Scientist: The target is the immunity protein Imm1 from Lentzea: MTNSLSVWYFRDVDDDDEPVAVYTAAALDALLDDVLANHQPHPTVVVADGRPTVGALGLPDHQLKFATDRESGTAALYLMDAQARRAWTTKSEPATATLWLDRDADVAFPSDSVVSLAQLREALHEFMRTAERPTCVQWQEFDVF

The starting binder is: MKFKEFAEKIKEKVLGEENAKEVKEAIEEVRERYGDKPSEEEITDFIRELMKGMKEKGKAPIYSGHLTIIYLELQDILKENQ

Folding the sequences together gives this model.
């Protein structure tokens, strides 16, 4: 079953703190193209809408983040899963690209978390279908719990 | 005390040093206001205050996944101190 996604990314429009809703695989491809077409000062945040929430404020029980660098054709992904009380980043051979997990706090993705844009696209499509950690890329623990 | 050390490590990794300081100060205020046995409602109000503070600094609620981590750890910490 495919879940709808809520996605926060920088758009050159007035309403940058509202998510973009994604209902189809084609819309996901178009959104990723839009992310890559514009400078992204911060990582893109993705929530699968069908998952449960935590607490009275309705906090998501997970969060996927990704950063991209169009010039080098690279990306990195992060996933936190509150049900598992675990988080991960992608895992790869070390690379020289620096991608930011939280730019305001100067938190970088590990140097060995870099994947291709094709791998990013495949991982996001799998996440949309399953709402679970994609299996099409490698992962490493990221000690947030 | 081991649990507190773990929670501070998580905050620094997730939020960065400046944001983690703000969270620590808010926790201390909650303890001063409510003692060691805050209600679920009081913990919820604390998280709501964090969300407002992030928004006021231009940090939209896109960090809600990190707030989930903080919420769960604060519940555990504060409940253990009852």
């Amino acid at each position: 079953m495919t879940n709808s996604l809520s996605v926060w990314y920088f758009r050159d429009v007035d309403d940058d703190d509202e998510p973009v809703a994604v209902y189809t695989a084609a819309a996901l491809d178009a959104l990723l193209d839009d992310v890559l077409a514009n400078h992204q000062p911060h990582p893109t945040v993705v929530v699968a809408d069908g998952r449960p929430t935590v607490g009275a404020l309705g906090l998501p029980d997970h969060q996927l983040k990704f950063a991209t660098d169009r010039e080098s054709g690279t990306a990195a992904l992060y996933l936190m899963d509150a049900q598992a009380r675990r988080a991960w980043t992608t895992k790869s051979e070390p690379a020289t690209a620096t991608l930011w997990l939280d730019r305001d706090a100067d938190v970088a993705f590990p140097s060995d978390s870099v994947v291709s844009l094709a791998q990013l696209r495949e991982a996001l499509h799998e996440f949309m279908r399953t709402a679970e950690r994609p299996t099409c890329v490698q992962w490493q623990e990221f000690d947030v719990f | 005390m081991k649990f507190k050390e773990f929670a501070e490590k998580i905050k620094e990794k997730v939020l960065g040093e400046e944001n983690a300081k703000e969270v620590k100060e808010a926790i201390e205020e909650v303890r001063e206001r409510y003692g060691d046995k805050p209600s679920e409602e009081e913990i919820t109000d604390f998280i709501r205050e964090l969300m407002k503070g992030m928004k006021e600094k231009g940090k939209a609620p896109i960090y809600s996944g990190h707030l989930t981590i903080i919420y769960l750890e604060l519940q555990d910490i504060l409940k253990e101190n009852q």

All structures and binding effects here are computed, not measured.

Should F6H with R48Q be considered a gain-of-binding variant? Binder F6 makes no steady contact, while R48, in helix 3, rests on target L57.

Colleague: No, predicted binding is neutral, so the starting design remains the reference. H6 stays off the target and Q48 still meets L57, suggesting that this contact needs no charge.

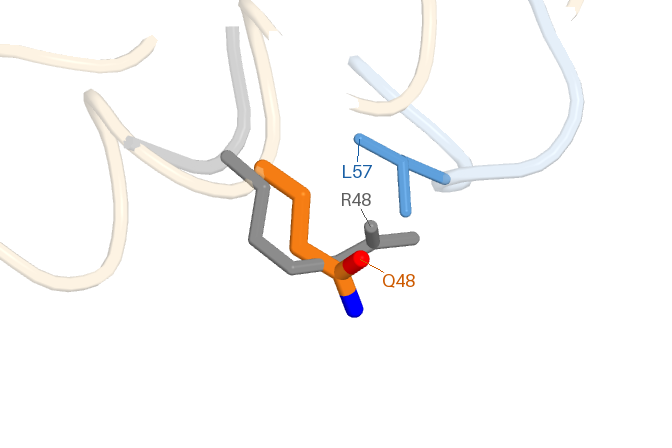
R48Q beside target L57, with the old side chain gray, the new one orange and the target blue. The close-ups each come from a single predicted structure, whose polar contacts are dashed; some don't hold up in repeat predictions, and the text doesn't count them.

Scientist: If we introduce K9E, H66R and I69F, should we expect improvement? Only I69, in helix 4, has steady partners: target M80, V144 and F145.

Colleague: No, expect no meaningful change. The binder shifts, R66 reaching target F145 and F69 lying against R85 and V144. Gained and lost packing may cancel.

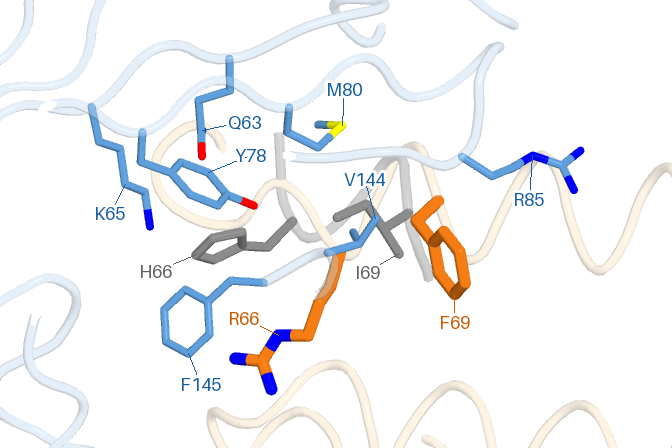
I69F and H66R near target M80, R85, V144 and F145.

Scientist: How would you describe the impact of G16W with T44V? G16 grazes target A105, and T44, in helix 3, touches L57.

Colleague: Negligible, most likely. W16 finds no partner, and V44, similar in shape to threonine, keeps the contact with target L57.

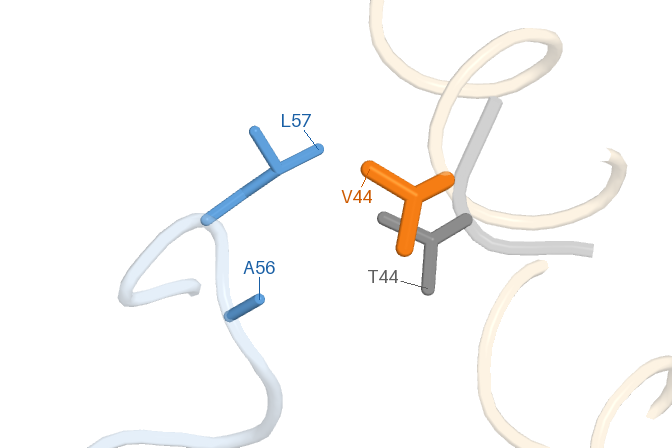
T44V beside target A56 and L57.

Scientist: Are L15M, K59L and L72R together favourable or unfavourable? L15 skims target D102 and A105, K59 has no steady partner, and L72, in helix 4, sits against target A82 and R85.

Colleague: Unfavourable, as modelled. M15 and L59 of the binder make no steady contact, and R72 only brushes the target, perhaps repelled by its R85. Binder T68 also loses its hydrogen bond to the backbone of target P60.

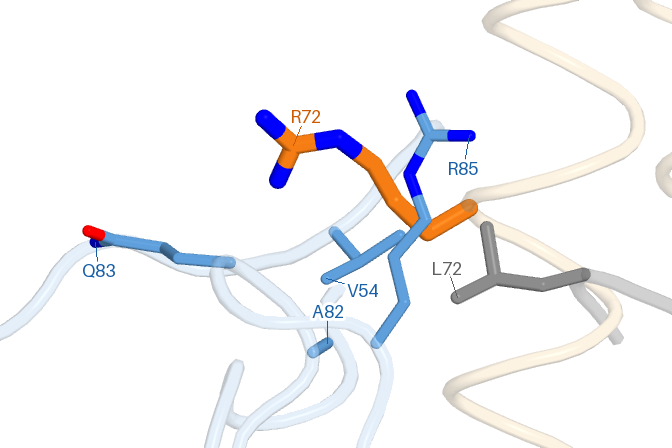
L72R near target V54, A82, Q83 and R85.

Scientist: Is K9F with T68I a gain-of-binding variant? K9 lies off the interface; T68, in helix 4, makes that hydrogen bond and touches target M80.

Colleague: No, it is predicted to lose binding. I68 contacts target L59, P60 and M80, but that packing probably cannot replace the hydroxyl's bond. F9 touches nothing steadily, though it could contribute indirectly.

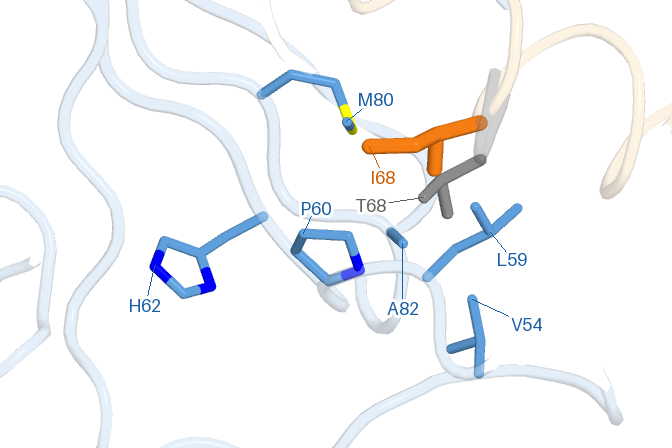
T68I among target L59, P60 and M80.

Scientist: If we replace the same threonine through T68Y alone, should the binder improve?

Colleague: No, expect little change. Y68 hydrogen-bonds to the backbone of target P60 and H62 and lies along L59, Q63 and M80. Keeping a hydroxyl may explain the tolerance, while contacts lost as the binder shifts may offset the gains.

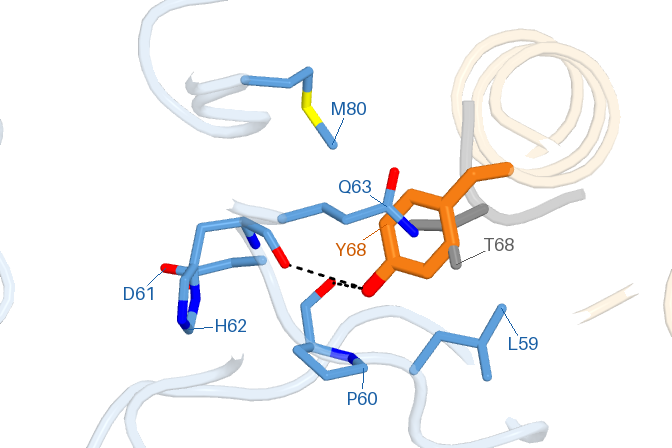
T68Y near target P60, H62 and M80, with the old binder laid onto the new pose.

Scientist: What is the impact of F6L, I69K and L72P? F6 is off the interface, I69 touches target M80, V144 and F145, and L72 meets target A82 and R85.

Colleague: Strongly negative, most likely. No reliable bound arrangement is predicted. Proline may break helix 4, and lysine would bring charge into a nonpolar patch.

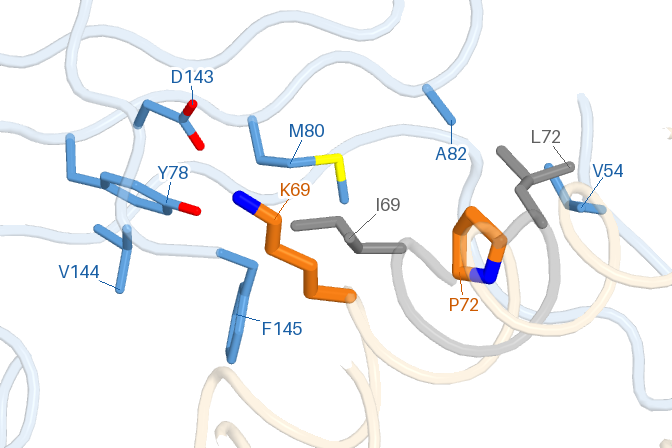
I69K and L72P with target M80, A82, V144 and F145.

Scientist: State whether A20I is favourable or unfavourable. This helix 2 alanine has no steady contact.

Colleague: Favourable in the prediction, and it becomes the reference. The larger I20 reaches target V144, and the binder shifts so that its K24 lies against target F145 and bonds to that backbone. This plausibly secures the target's tail, although binder V14 lets go of it.

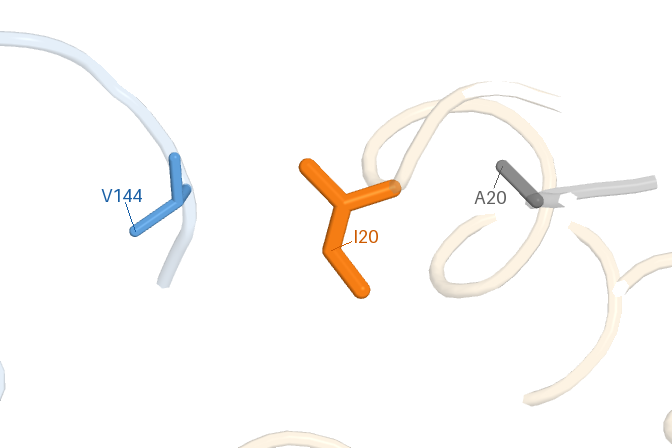
A20I beside target V144, with the old binder laid onto the new pose.

Scientist: Should M51P, L72Q and D76A count as a gain? M51 now grazes target L57, L72 touches A82 and R85, and binder D76 forms a salt bridge with that arginine.

Colleague: No, predicted binding falls sharply. Q72 hydrogen-bonds to target R85, but the salt bridge disappears. P51 loses contact and may distort helix 3, so several causes are possible.

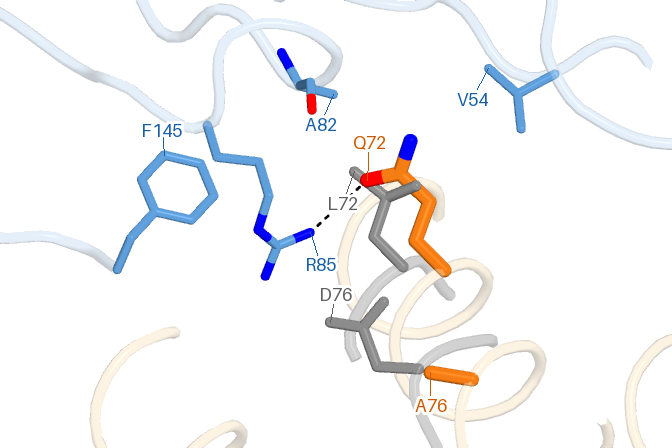
L72Q and D76A near target A82 and R85.

Scientist: Should we expect improvement from K55R? This helix 3 lysine has no steady partner.

Colleague: No, expect about the same binding. R55 forms a salt bridge with target D17, perhaps only repaying the cost of displacing water.

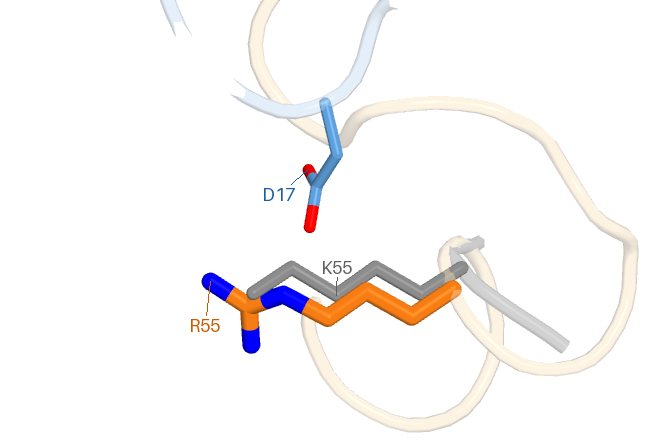
K55R beside target D17.

Scientist: How would you describe G53E with L67Y? G53 is off the interface, and L67, in helix 4, skims target L59.

Colleague: Negligible in effect, most likely. E53 stays unpaired. Y67 settles against target L59, but binder I62 loses target W8, possibly an even trade.

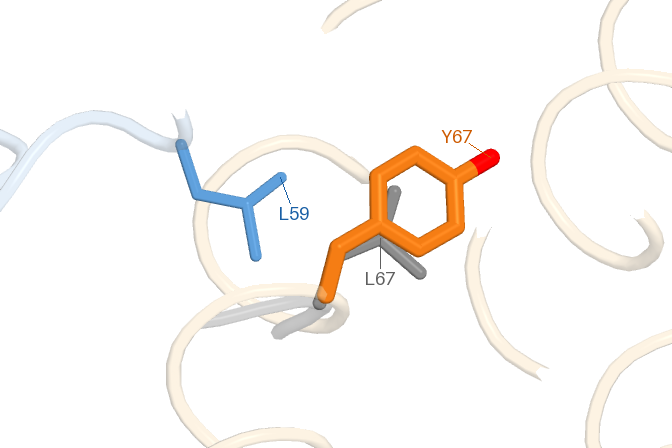
L67Y beside target L59.

Scientist: Is I47Y with K59L favourable or unfavourable? In this reference, I47 of helix 3 touches target L57 and L59, and loop residue K59 pairs with target D104.

Colleague: Very unfavourable by prediction, with no trustworthy placement of the binder. Tyrosine may be too bulky against those leucines, and K59L removes a salt bridge, but neither effect is isolated.

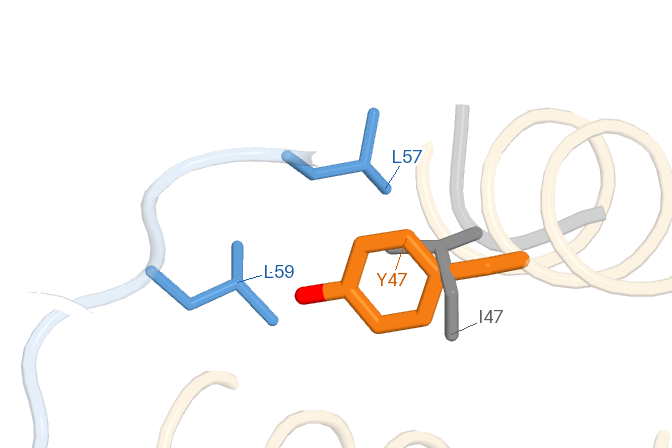
I47Y with target L57 and L59.

Scientist: Is R48F a gain-of-binding variant? This helix 3 arginine still rests on target L57.

Colleague: No, it loses predicted binding. F48 keeps that contact, but the binder moves: its I20 leaves target V144, and its K24 loses the bond to target F145. Since glutamine is tolerated here, the ring's bulk is a likelier cause than the missing charge.

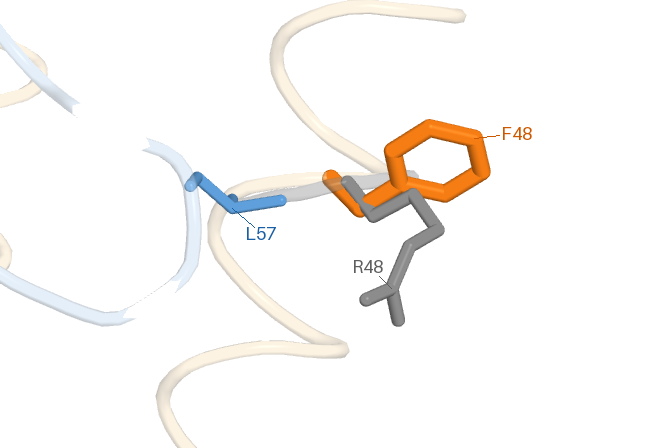
R48F beside target L57.

Scientist: If we introduce E17G, I47L and A60R, should the binder improve? E17 brushes target D104 and A105, I47 touches target L57 and L59, and loop residue A60 has no steady partner.

Colleague: Yes, improvement is expected, and all three substitutions enter the reference. R60 lies against target F10 and forms salt bridges with D15 and D17, while binder Y63 also reaches F10. G17 and L47 only graze the target. Arginine's fit to this acidic, aromatic loop is a plausible cause, though untested alone.

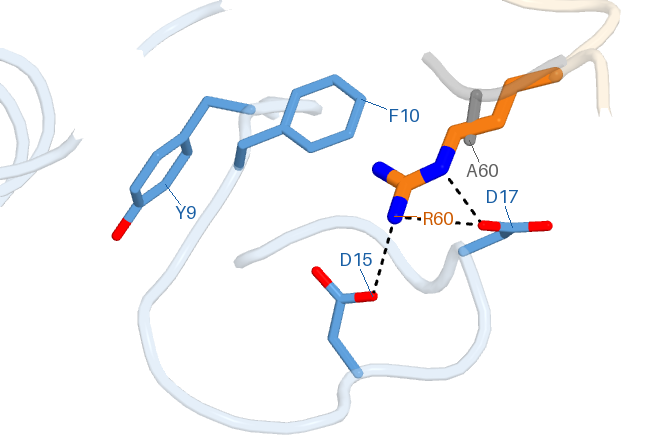
A60R near target F10, D15 and D17.

Scientist: What is the impact of K24F, L72E and D76N? K24 holds target F145, L72 meets target A82 and R85, and D76 pairs with that arginine.

Colleague: Strongly negative, as modelled. F24 contacts target R85 instead, while E72 and N76 merely skim the surface. Losing the backbone bond, nonpolar packing and salt bridge together probably explains it; the new glutamate does not take over the bridge.

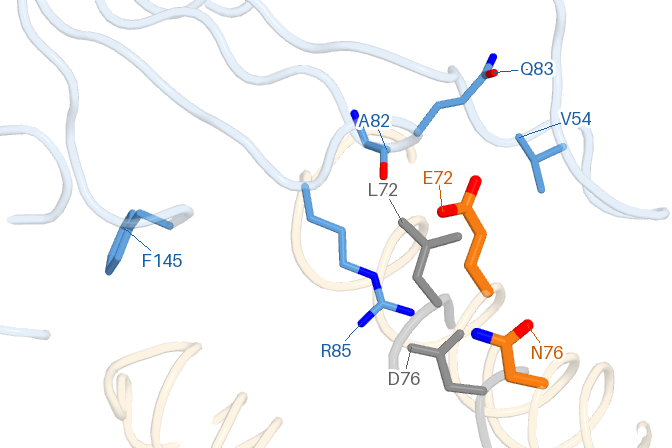
L72E and D76N near target A82, R85 and F145.

Scientist: State whether G65Y with L72I is favourable or unfavourable. G65, in the loop before helix 4, grazes target Q63 and K65, and L72 sits on target A82 and R85.

Colleague: Favourable by prediction, and both join the reference. Y65 nestles among target Y78, L101, D102, V107 and V144, with a backbone hydrogen bond to D102. I72 keeps leucine's partners and adds target F145, and binder S64 gains a backbone bond to target Q63. The ring probably fills a pocket that glycine leaves empty, though either substitution could contribute.

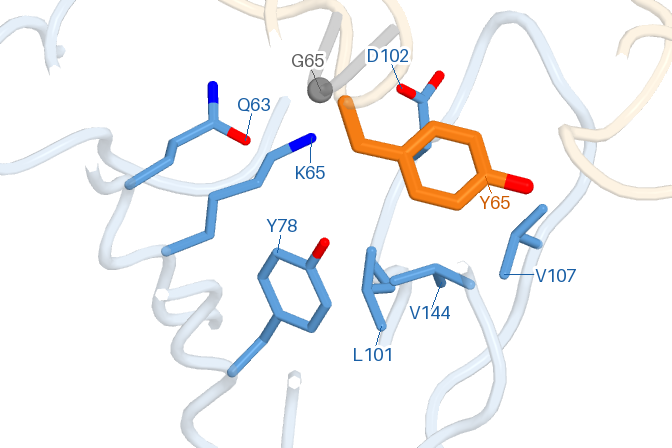
G65Y among target Y78, L101, D102, V107 and V144.

Scientist: Do K24W, T44L and T68M make a gain-of-binding variant? K24 and T68 bond to the backbones of target F145 and P60, respectively, and T44 touches target L57.

Colleague: No, computed binding drops steeply. W24 scarcely reaches target F145, L44 meets target A56 and L57, and M68 lies against target P60, Q63 and M80. Both hydrogen bonds are gone, and the extra packing apparently cannot compensate.

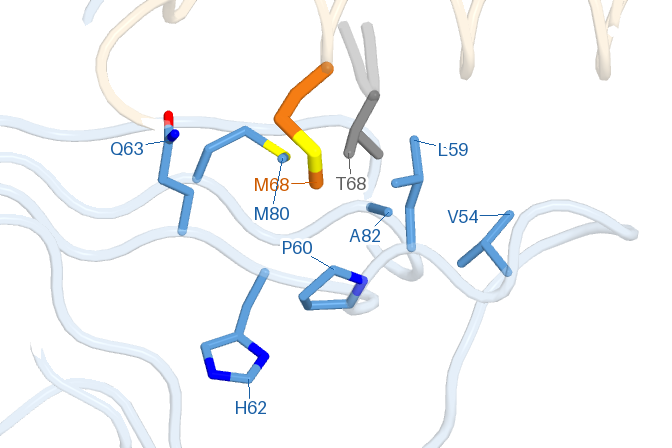
T68M near target P60, Q63 and M80.

Scientist: Should we expect improvement from K24R, Y65F and I69M? K24 holds target F145, Y65 occupies the pocket by target Y78, and I69 touches target V144 and F145.

Colleague: No, expect a large decline. R24 keeps its contacts and adds a salt bridge to target D143, F65 trades target V107 for F142, and M69 loses target F145. Binder S64 loses its backbone bond, and R48 leaves target L57. These modest changes do not clearly explain so large a fall.

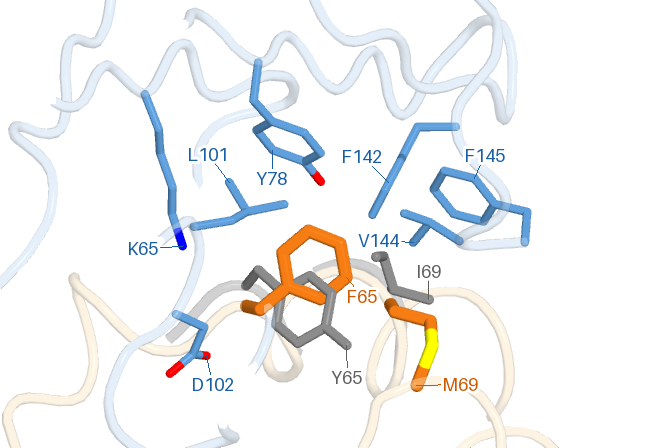
Y65F and I69M near target Y78, L101, F142, V144 and F145.

Scientist: How would you describe I62M with L67N? Loop residue I62 touches target W8 and V45 and makes a backbone bond to target Q63, while L67 skims target L59.

Colleague: Strongly negative in the prediction. M62 keeps that bond and target W8 but exchanges V45 for P60, and N67 still grazes target L59. Binder S64 and Y65 both lose their backbone bonds, suggesting that one or both substitutions unsettle the loop.

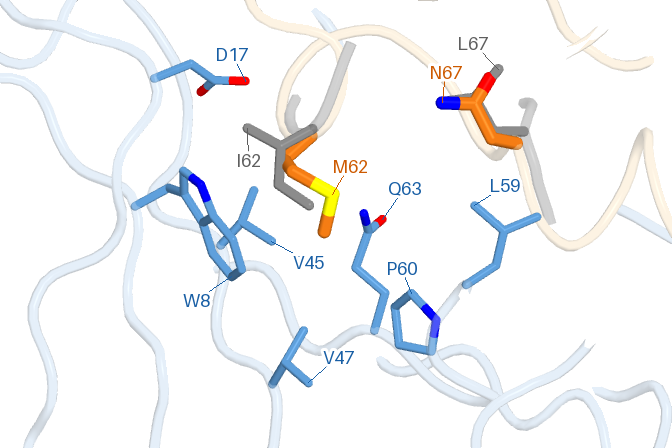
I62M and L67N near target W8, V45, L59, P60 and Q63.

Scientist: Which design is best overall?

Colleague: The one carrying E17G, A20I, I47L, A60R, G65Y and L72I. It is predicted to bind far better than the start, with a confidently modelled interface: MKFKEFAEKIKEKVLGGENIKEVKEAIEEVRERYGDKPSEEEITDFLRELMKGMKEKGKRPIYSYHLTIIYIELQDILKENQ

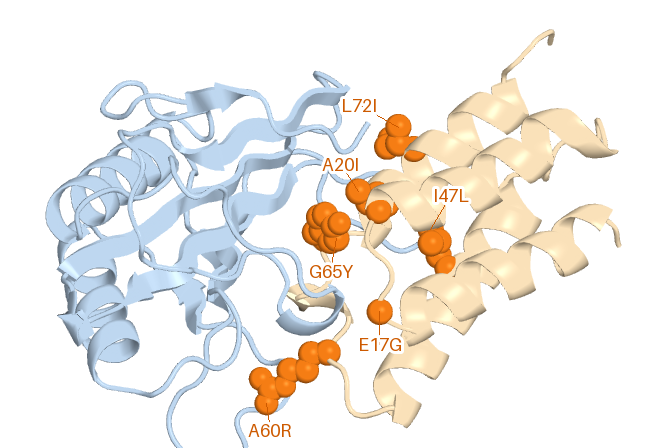
The final complex, with the target pale blue, the binder pale orange and the side chains that differ from the start as orange spheres.

Scientist: What does this target want from a binder?

Colleague: The predictions favour a loop held by backbone hydrogen bonds, with arginine at 60 facing target D15 and D17, isoleucine at 62 and tyrosine at 63 on target W8 and V45, and tyrosine at 65 in the pocket by target Y78 and L101.

On helix 4, they favour a hydroxyl at 68 for target P60's backbone, nonpolar residues at 69 and 72 near target F145, tyrosine at 71 on target V54 and L59, and aspartate at 76 for target R85. Isoleucine at 20 and lysine at 24 hold the target's tail, while positions 44, 48 and 51 cover target L57.

They argue against aromatics at 47 or 48, helix prolines, polar residues at 72 and trading hydrogen bonds for bulk, although most of these warnings come from combined substitutions.